# Design review: a minibinder against arsenate reductase

The target is arsenate reductase from Pseudomonadota.

Target sequence: MITIYGIKNCNSMKKAFDWLAANGIEYHFHDYKKSGIDVATLERWASEAGWKKLLNTQGLTWRGLEESEKQDIDAARAIALMVAKPSLIKRPVIEGGRQLLVGLDESAFAAALKD

Starting minibinder sequence: PDYATEEEIEKRKKNLKKLQKRQVKILKEKVKRIEKYNPNHPDSEFSEMIEIIKNDIDELYEVEDEEELAKYDNLLYEWLVDEDEELRKKHKKR

Every structure and every effect on binding described here was computed by a structure prediction model that scores interfaces; none was measured.

## Asn55→Asp

The first variant changed one residue in the binder's helix 2, and predicted binding was improved. The starting design had no confidently predicted pose, so there are no earlier contacts to compare. In the variant, Asp55 formed a salt bridge with target Arg91, hydrogen-bonded to the backbone of target Asn11 and Ser12 and to the Ser12 side chain, and packed against Cys10. The likely reason is charge: Asp carries the negative charge that Arg91 can pair with, and Asn does not. This variant became the current lead.

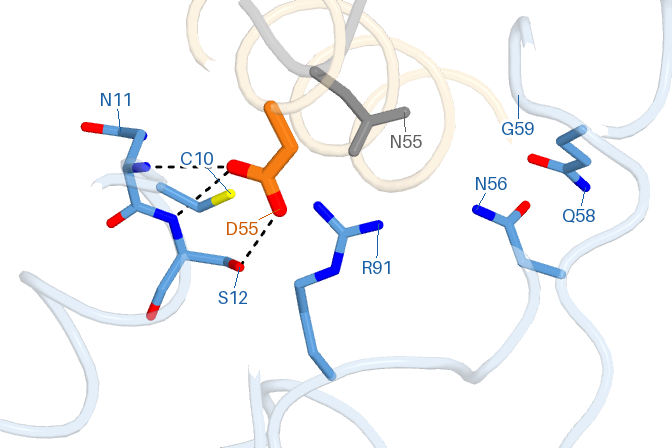
Asn55→Asp, with the old side chain in gray, the new one in orange, and target residues Cys10, Asn11, Ser12, Asn56, Gln58, Gly59 and Arg91 in blue. In every panel, a dashed line is a polar contact in that particular model; the discussion ignores those that don't recur across predictions.

## Glu51→Leu + Asp58→Ile + Tyr72→Leu + Leu75→Gln

This variant combined two edits in helix 2 with two in helix 3, and it scored far below the current lead, with no confident pose left. In the lead, Glu51 had bonded to target Asn11 and paired with Lys15, Asp58 had packed on Cys10 and bonded to the backbone of Asn11, Tyr72 had packed on Leu60 and Gly64, and Leu75 had only grazed Arg63 and Gly64. One plausible contributor is that Leu51 cannot pair with the positive Lys15, but the four edits were not separated. The lead stayed as it was.

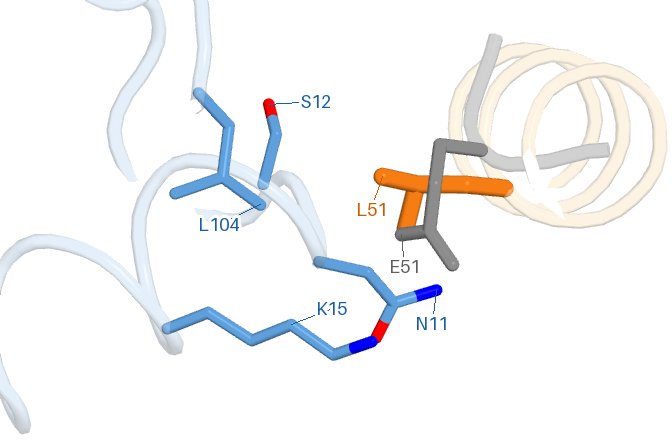
Glu51→Leu, shown with target residues Asn11, Ser12, Lys15 and Leu104.

## Lys28→Arg + Asp58→Gly + Glu59→Thr + Lys71→Tyr

These four edits, spread over all three helices, were together computed to be favorable. Lys28 and Lys71 had made no steady contact with the target. Arg28 now hydrogen-bonded to the backbone of target Asn9, while Tyr71 packed on Gly64 and bonded to its backbone.

There were losses too. Asp58 gave up its contacts with Cys10 and the Asn11 backbone, leaving Gly58 only lightly touching Asn9 and Cys10. Glu59 gave up salt bridges with Lys33 and Arg91 and a hydrogen bond to Ser87, and Thr59 made only slight contacts. Elsewhere, Asp56 gained a salt bridge with Arg91 and Tyr61 packed on Asn9, while Glu51 lost its bond to Asn11 but still had Lys15 as a partner. Perhaps the new polar contacts outweighed the lost ones; which edit mattered most is unknown. The variant became the current lead.

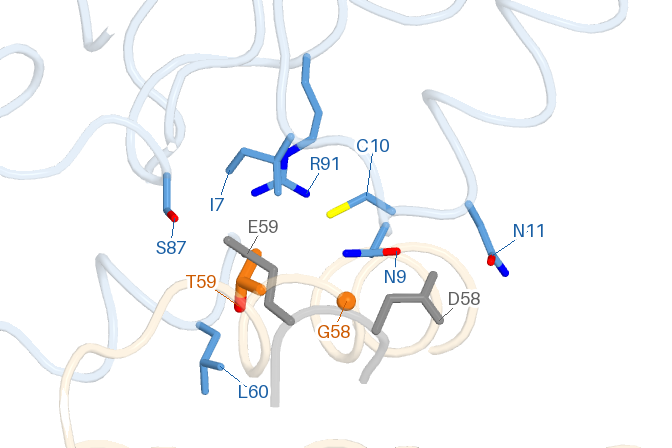
Glu59→Thr and Asp58→Gly, shown with target residues Ile7, Asn9, Cys10, Asn11, Leu60, Ser87 and Arg91.

## Asp55→Asn

Here the helix 2 residue from the first variant was changed back, alone, in the newer background. The modelled interface deteriorated severely, and no confident pose remained. Asp55 had been bonding to the backbone of target Asn11 and Ser12 and to the Ser12 side chain, packing on Ser12, and pairing with Arg91. Asn is nearly the same size but neutral, so the missing charge opposite Arg91 is the likeliest cause. Asp55 was kept.

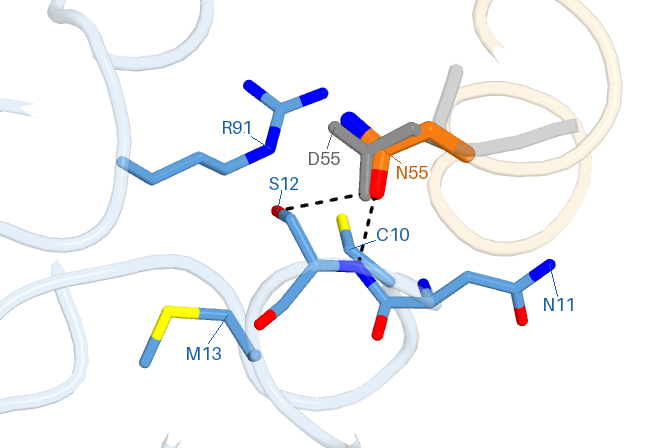
Asp55→Asn, shown with target residues Cys10, Asn11, Ser12, Met13 and Arg91.

## Asp56→Met + Gly58→Lys

Two nearby helix 2 positions changed together, and predicted binding was greatly reduced, with the pose lost. Asp56 had packed on target Gly59 and Leu60, bonded to the Leu60 backbone and paired with Arg91; Gly58 had touched Asn9 and Cys10 only lightly. Met56 cannot pair with Arg91, and Lys58 puts a long, charged chain where there had been none. Either could have contributed, and the pair does not say which. The lead was unchanged.

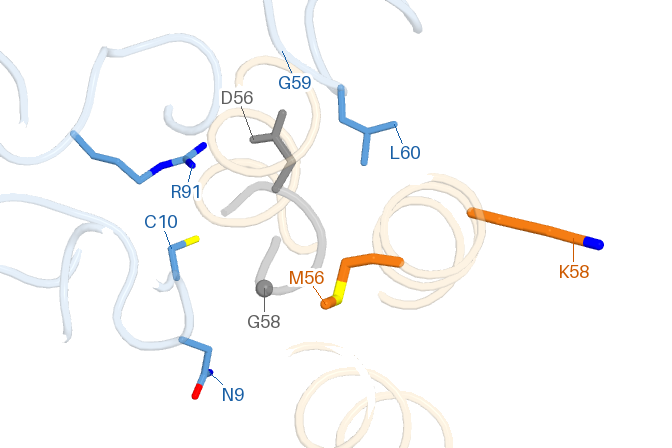
Asp56→Met and Gly58→Lys, with the variant laid onto the earlier design's pose beside target residues Asn9, Cys10, Gly59, Leu60 and Arg91.

## Tyr61→Phe + Leu75→Asp

One edit fell in helix 2 and the other in helix 3. The combination was predicted to impair binding strongly, and its pose was no longer confident. Tyr61 had packed on target Asn9, and its backbone had hydrogen-bonded to Lys33. Leu75 had packed on Leu60 and Arg63. Asp75 is the more likely culprit, since it places a charge against the greasy Leu60, but this variant alone could not prove it. Neither edit was carried forward.

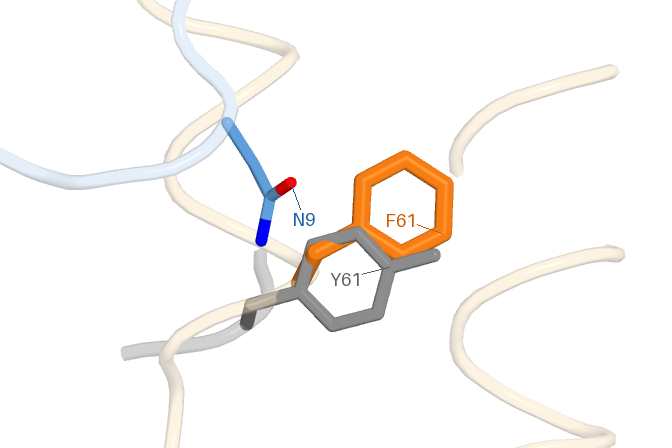
Tyr61→Phe, shown with target residue Asn9.

## Glu62→Ser + Tyr72→Phe + Leu75→Gln + Leu76→Asp

This variant changed one helix 2 residue and three in helix 3. It scored far below the current lead and lost its confident pose. Glu62 had packed on target Ile7 and Lys33 while lying near the like-charged Asp31. Tyr72, Leu75 and Leu76 had all packed on Leu60, with Leu75 also reaching Arg63. Putting polar Gln and charged Asp at two of the positions around Leu60 probably weakened that greasy contact, although the edits were not tested apart. The lead stood.

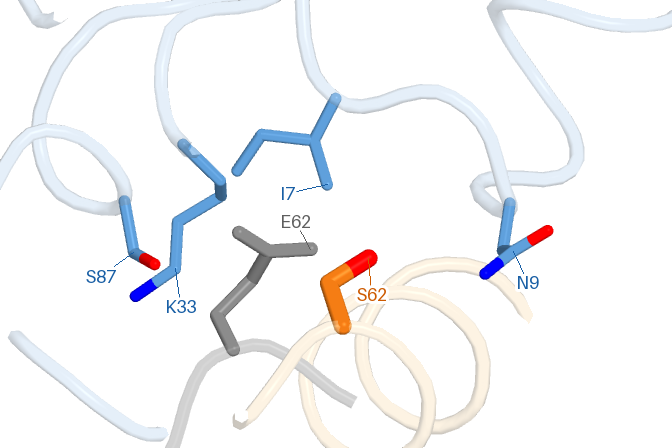
Glu62→Ser, shown with target residues Ile7, Asn9, Lys33 and Ser87.

## Arg28→Gln + Leu76→Asn

With one edit in helix 1 and one in helix 3, the modelled interface was much worse, again without a confident pose. Arg28 had bonded to the backbone of target Asn9, and Leu76 had packed on Leu60. Asn76 is polar and a poor match for Leu60, which may explain part of the loss; the share due to Gln28 is unresolved. Both original residues stayed.

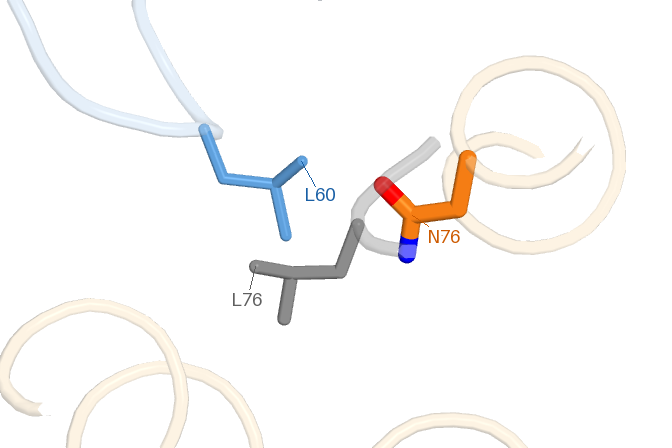
Leu76→Asn, shown with target residue Leu60.

## Glu62→Met

This single helix 2 edit left predicted binding essentially unchanged. Glu62 had packed on target Ile7 and Lys33, close to the like-charged Asp31. Met62 kept both packing contacts and added Tyr32 and Pro86. A flexible, greasy side chain plausibly suits that mixed surface, yet the wider contact brought no clear gain in score. The current lead was not replaced.

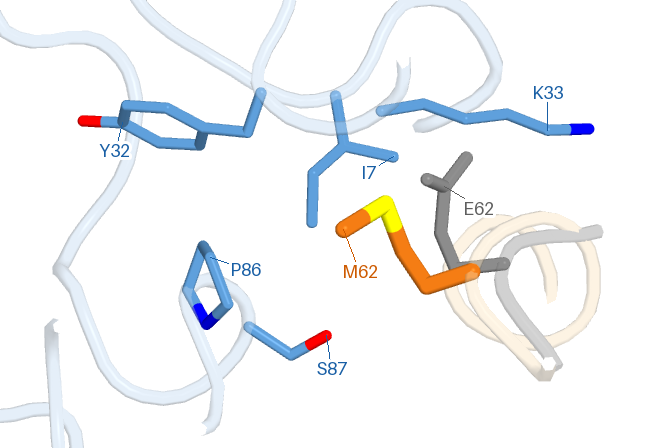
Glu62→Met, shown with target residues Ile7, Tyr32, Lys33, Pro86 and Ser87.

## Tyr61→Phe + Glu62→Met

The neighboring helix 2 edits were combined, and this variant scored above the current lead. Phe61 still packed on target Asn9, though the backbone hydrogen bond from position 61 to Lys33 was gone. Met62 packed on Ile7, Tyr32, Lys33 and Pro86, as it had alone. Because Met62 by itself had changed little, the gain seems to depend on Phe61, at least with Met62 beside it. The contacts do not show why. The pair was carried forward as the new lead.

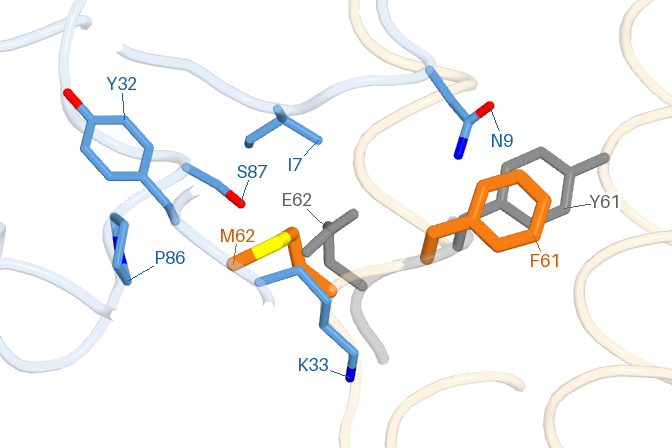
Glu62→Met and Tyr61→Phe, shown with target residues Ile7, Asn9, Tyr32, Lys33, Pro86 and Ser87.

## Pro1→Ser + Val63→Pro + Tyr72→Trp + Trp79→Ala

Two loop edits and two helix 3 edits were together computed to be strongly unfavorable, and the pose was lost. Pro1 had made no steady contact, and Val63 had only brushed target Lys33. Tyr72 had packed on Leu60 and hydrogen-bonded to Lys85, while Trp79 had packed on Gly59, Leu60 and Arg63. Shrinking Trp79 to Ala removes a large aromatic surface, a reasonable suspect among four unseparated edits. The lead was retained.

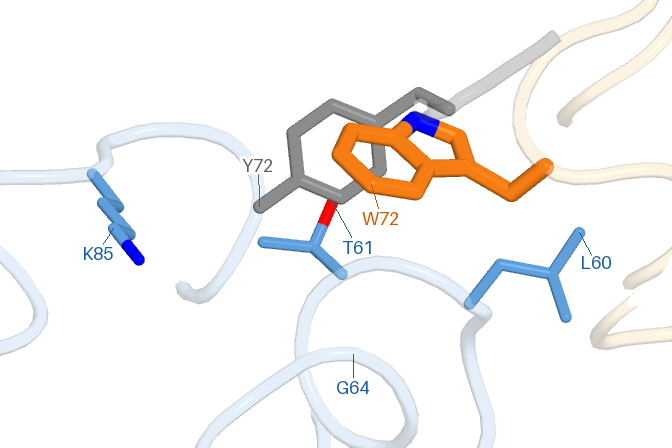
Tyr72→Trp, shown with target residues Leu60, Thr61, Gly64 and Lys85.

## Ser44→Glu

This edit near the start of helix 2 made no appreciable difference to predicted binding. Neither Ser44 nor Glu44 made a steady contact with the target, which fits the flat result. The lead kept Ser44.

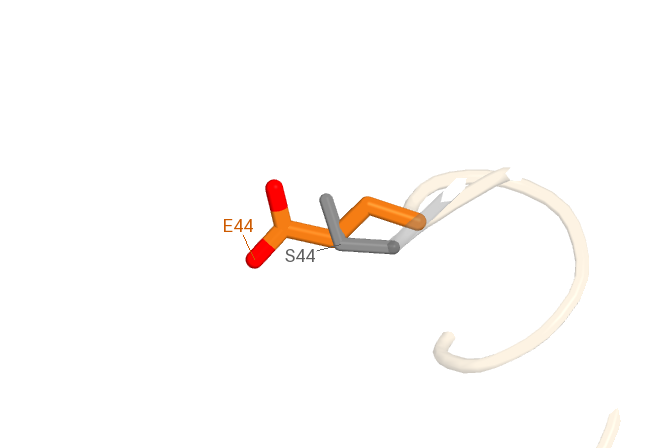
Ser44→Glu, at a position with no target residue close enough to draw.

## Ile53→Tyr + His91→Ala

One edit sat in helix 2 and the other near the end of helix 3, and the variant scored below the current lead. None of the four side chains, old or new, made a steady contact with the target, so the contacts offer no explanation. Neither edit was kept.

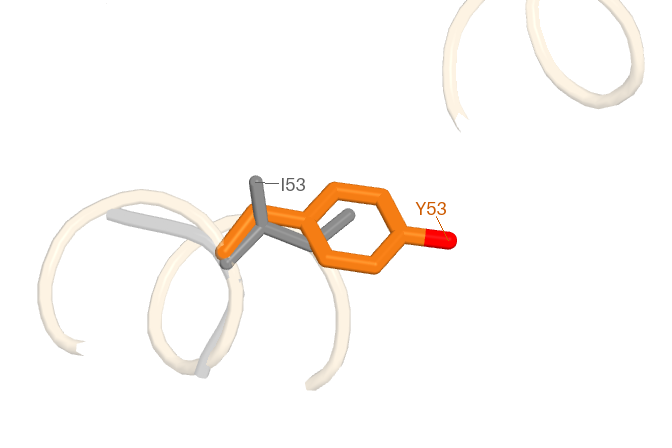
Ile53→Tyr, at a position with no target residue close enough to draw.

## Ile53→Tyr

Tested alone, the helix 2 edit also reduced predicted binding. Position 53 again made no steady contact, but binder Leu75 stopped packing on target Arg63. The larger, more polar Tyr may have disturbed the binder itself, an inference the contacts cannot confirm. Since this edit was unfavorable without His91→Ala, the previous result needs no contribution from position 91. Ile53 stayed.

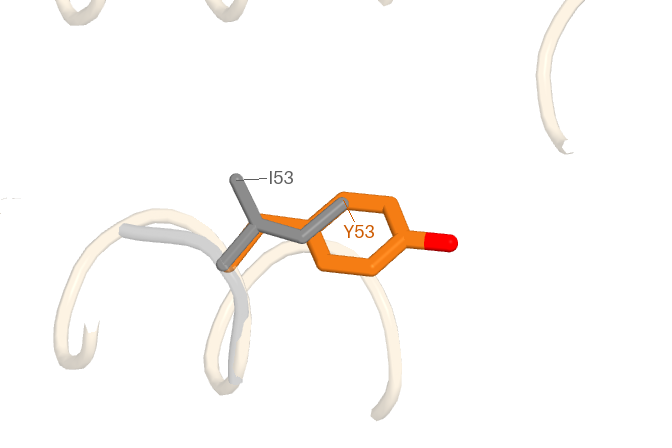
Ile53→Tyr as a single edit, with no target residue close enough to draw.

## Thr59→Tyr + Leu60→Phe + Phe61→Leu + Tyr72→Val

Three consecutive helix 2 residues and one in helix 3 changed, and the modelled interface collapsed, leaving no confident pose. Thr59 had packed on target Ser87, binder Leu60 had lightly touched target Leu60, Phe61 had packed on Asn9, and Tyr72 had packed on target Leu60 and bonded to Lys85. Val72 cannot make a side-chain hydrogen bond to Lys85, which may have been one of several losses. The lead was left alone.

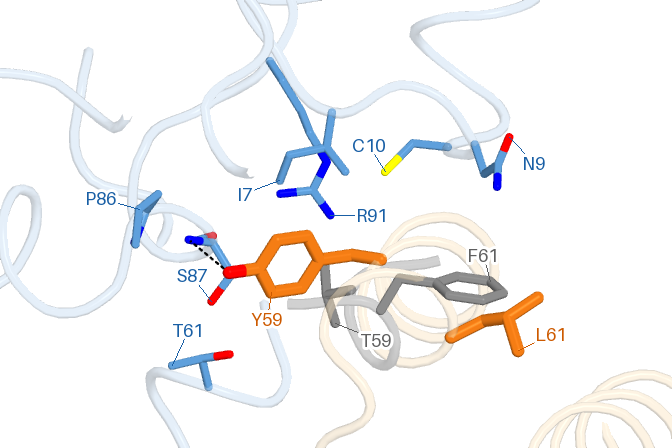
Thr59→Tyr and Phe61→Leu, shown with target residues Ile7, Asn9, Cys10, Thr61, Pro86, Ser87 and Arg91.

## Glu51→Arg + Ile52→Phe + Leu75→Val + Leu76→Phe

Two helix 2 edits and two helix 3 edits together reduced predicted binding, though the pose survived. Glu51 had paired with target Lys15, and Arg51 made no steady contact. Phe52 packed on Gln58 as Ile52 had. Val75 held Leu60 and Arg63 and added Gly64, and Phe76 still packed on Leu60. With the greasy contacts largely intact, the likeliest weakness is Arg51, whose positive charge cannot pair with Lys15. The lead was not replaced.

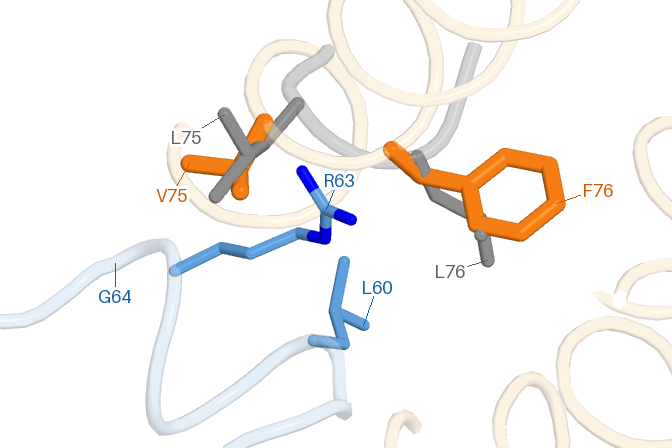
Leu75→Val and Leu76→Phe, shown with target residues Leu60, Arg63 and Gly64.

## His41→Leu

This single edit, in the loop before helix 2, was predicted to impair binding severely, and the pose was lost. His41 had made no steady contact with the target, so lost contacts cannot account for the result. An effect on the binder's own fold is possible but was not shown. His41 was kept.

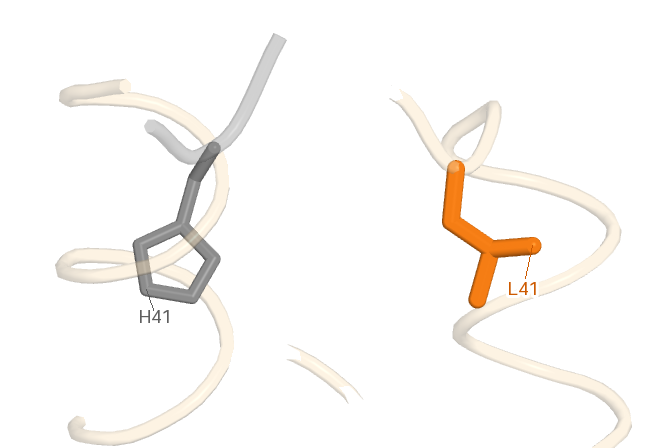
His41→Leu, with the variant laid onto the earlier design's pose and no target residue close enough to draw.

## Asp56→Ser + Leu75→Ile

With one edit in helix 2 and one in helix 3, predicted binding was about level with the current lead. Ser56 kept the hydrogen bond to the backbone of target Leu60 but lost the packing and the salt bridge with Arg91. Ile75 still packed on Leu60 but not on Arg63, and Tyr72 lost its bond to Lys85. Ile is as greasy as Leu, which plausibly preserved the main contact. Why the other losses cost so little is unclear. The lead did not change.

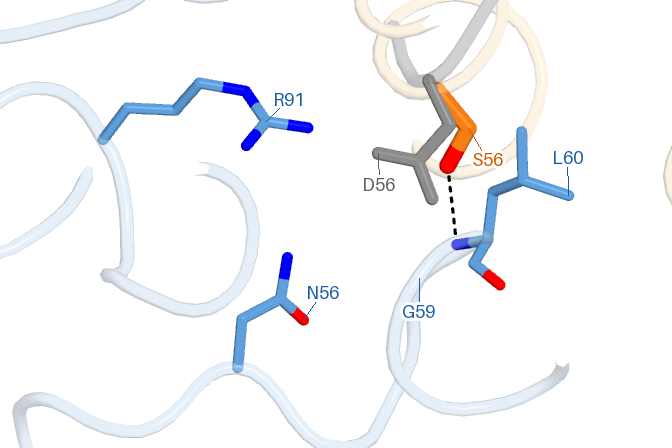
Asp56→Ser, shown with target residues Asn56, Gly59, Leu60 and Arg91.

## The best design overall

The Tyr61→Phe + Glu62→Met variant remained the best. It carries seven edits relative to the start: Lys28→Arg, Asn55→Asp, Asp58→Gly, Glu59→Thr, Tyr61→Phe, Glu62→Met and Lys71→Tyr. It is predicted to bind far better than the starting design, with a confident interface.

Final minibinder sequence: PDYATEEEIEKRKKNLKKLQKRQVKILREKVKRIEKYNPNHPDSEFSEMIEIIKDDIGTLFMVEDEEELAYYDNLLYEWLVDEDEELRKKHKKR

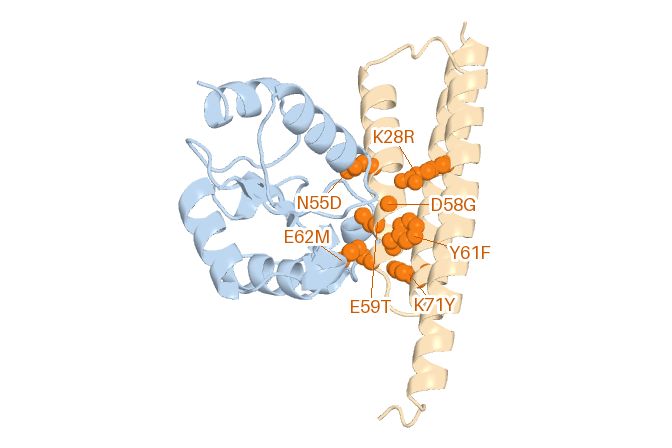
The whole final complex, with the target in pale blue, the binder in pale orange, and side chains that differ from the start as orange spheres.

## What this target wants from a binder

The predictions most clearly favor an acid at position 55. Asp there faces target Arg91 and the Asn11–Ser12 stretch, and single edits in both directions showed that neutral Asn is much poorer. Glu51, opposite Lys15, also looks worth keeping: both variants that replaced it scored lower, though always alongside other edits. Asp56 is less certain, since Ser was tolerated there in one combination.

Around target Leu60, the predictions favor a greasy surface from helix 3. Polar or charged replacements at Leu75 and Leu76 appeared only in variants that lost their pose, whereas Ile75, Val75 and Phe76 appeared in variants that kept it. Tyr72 and Trp79 contribute aromatic packing to the same patch, and none of the variants that replaced them held a confident pose, but neither position was tested alone.

Near Ile7, Asn9, Tyr32, Lys33 and Pro86, Phe61 with Met62 is the favored pair. Arg28 and Tyr71 add hydrogen bonds to the target backbone at Asn9 and Gly64; they arrived with other edits, so their separate value is unknown.

Some positions matter without touching the target. The predictions favor leaving His41 and Ile53 alone, while Ser44 seems free to vary. Above all, they advise against removing the charge at position 55 and against placing polar groups on Leu60.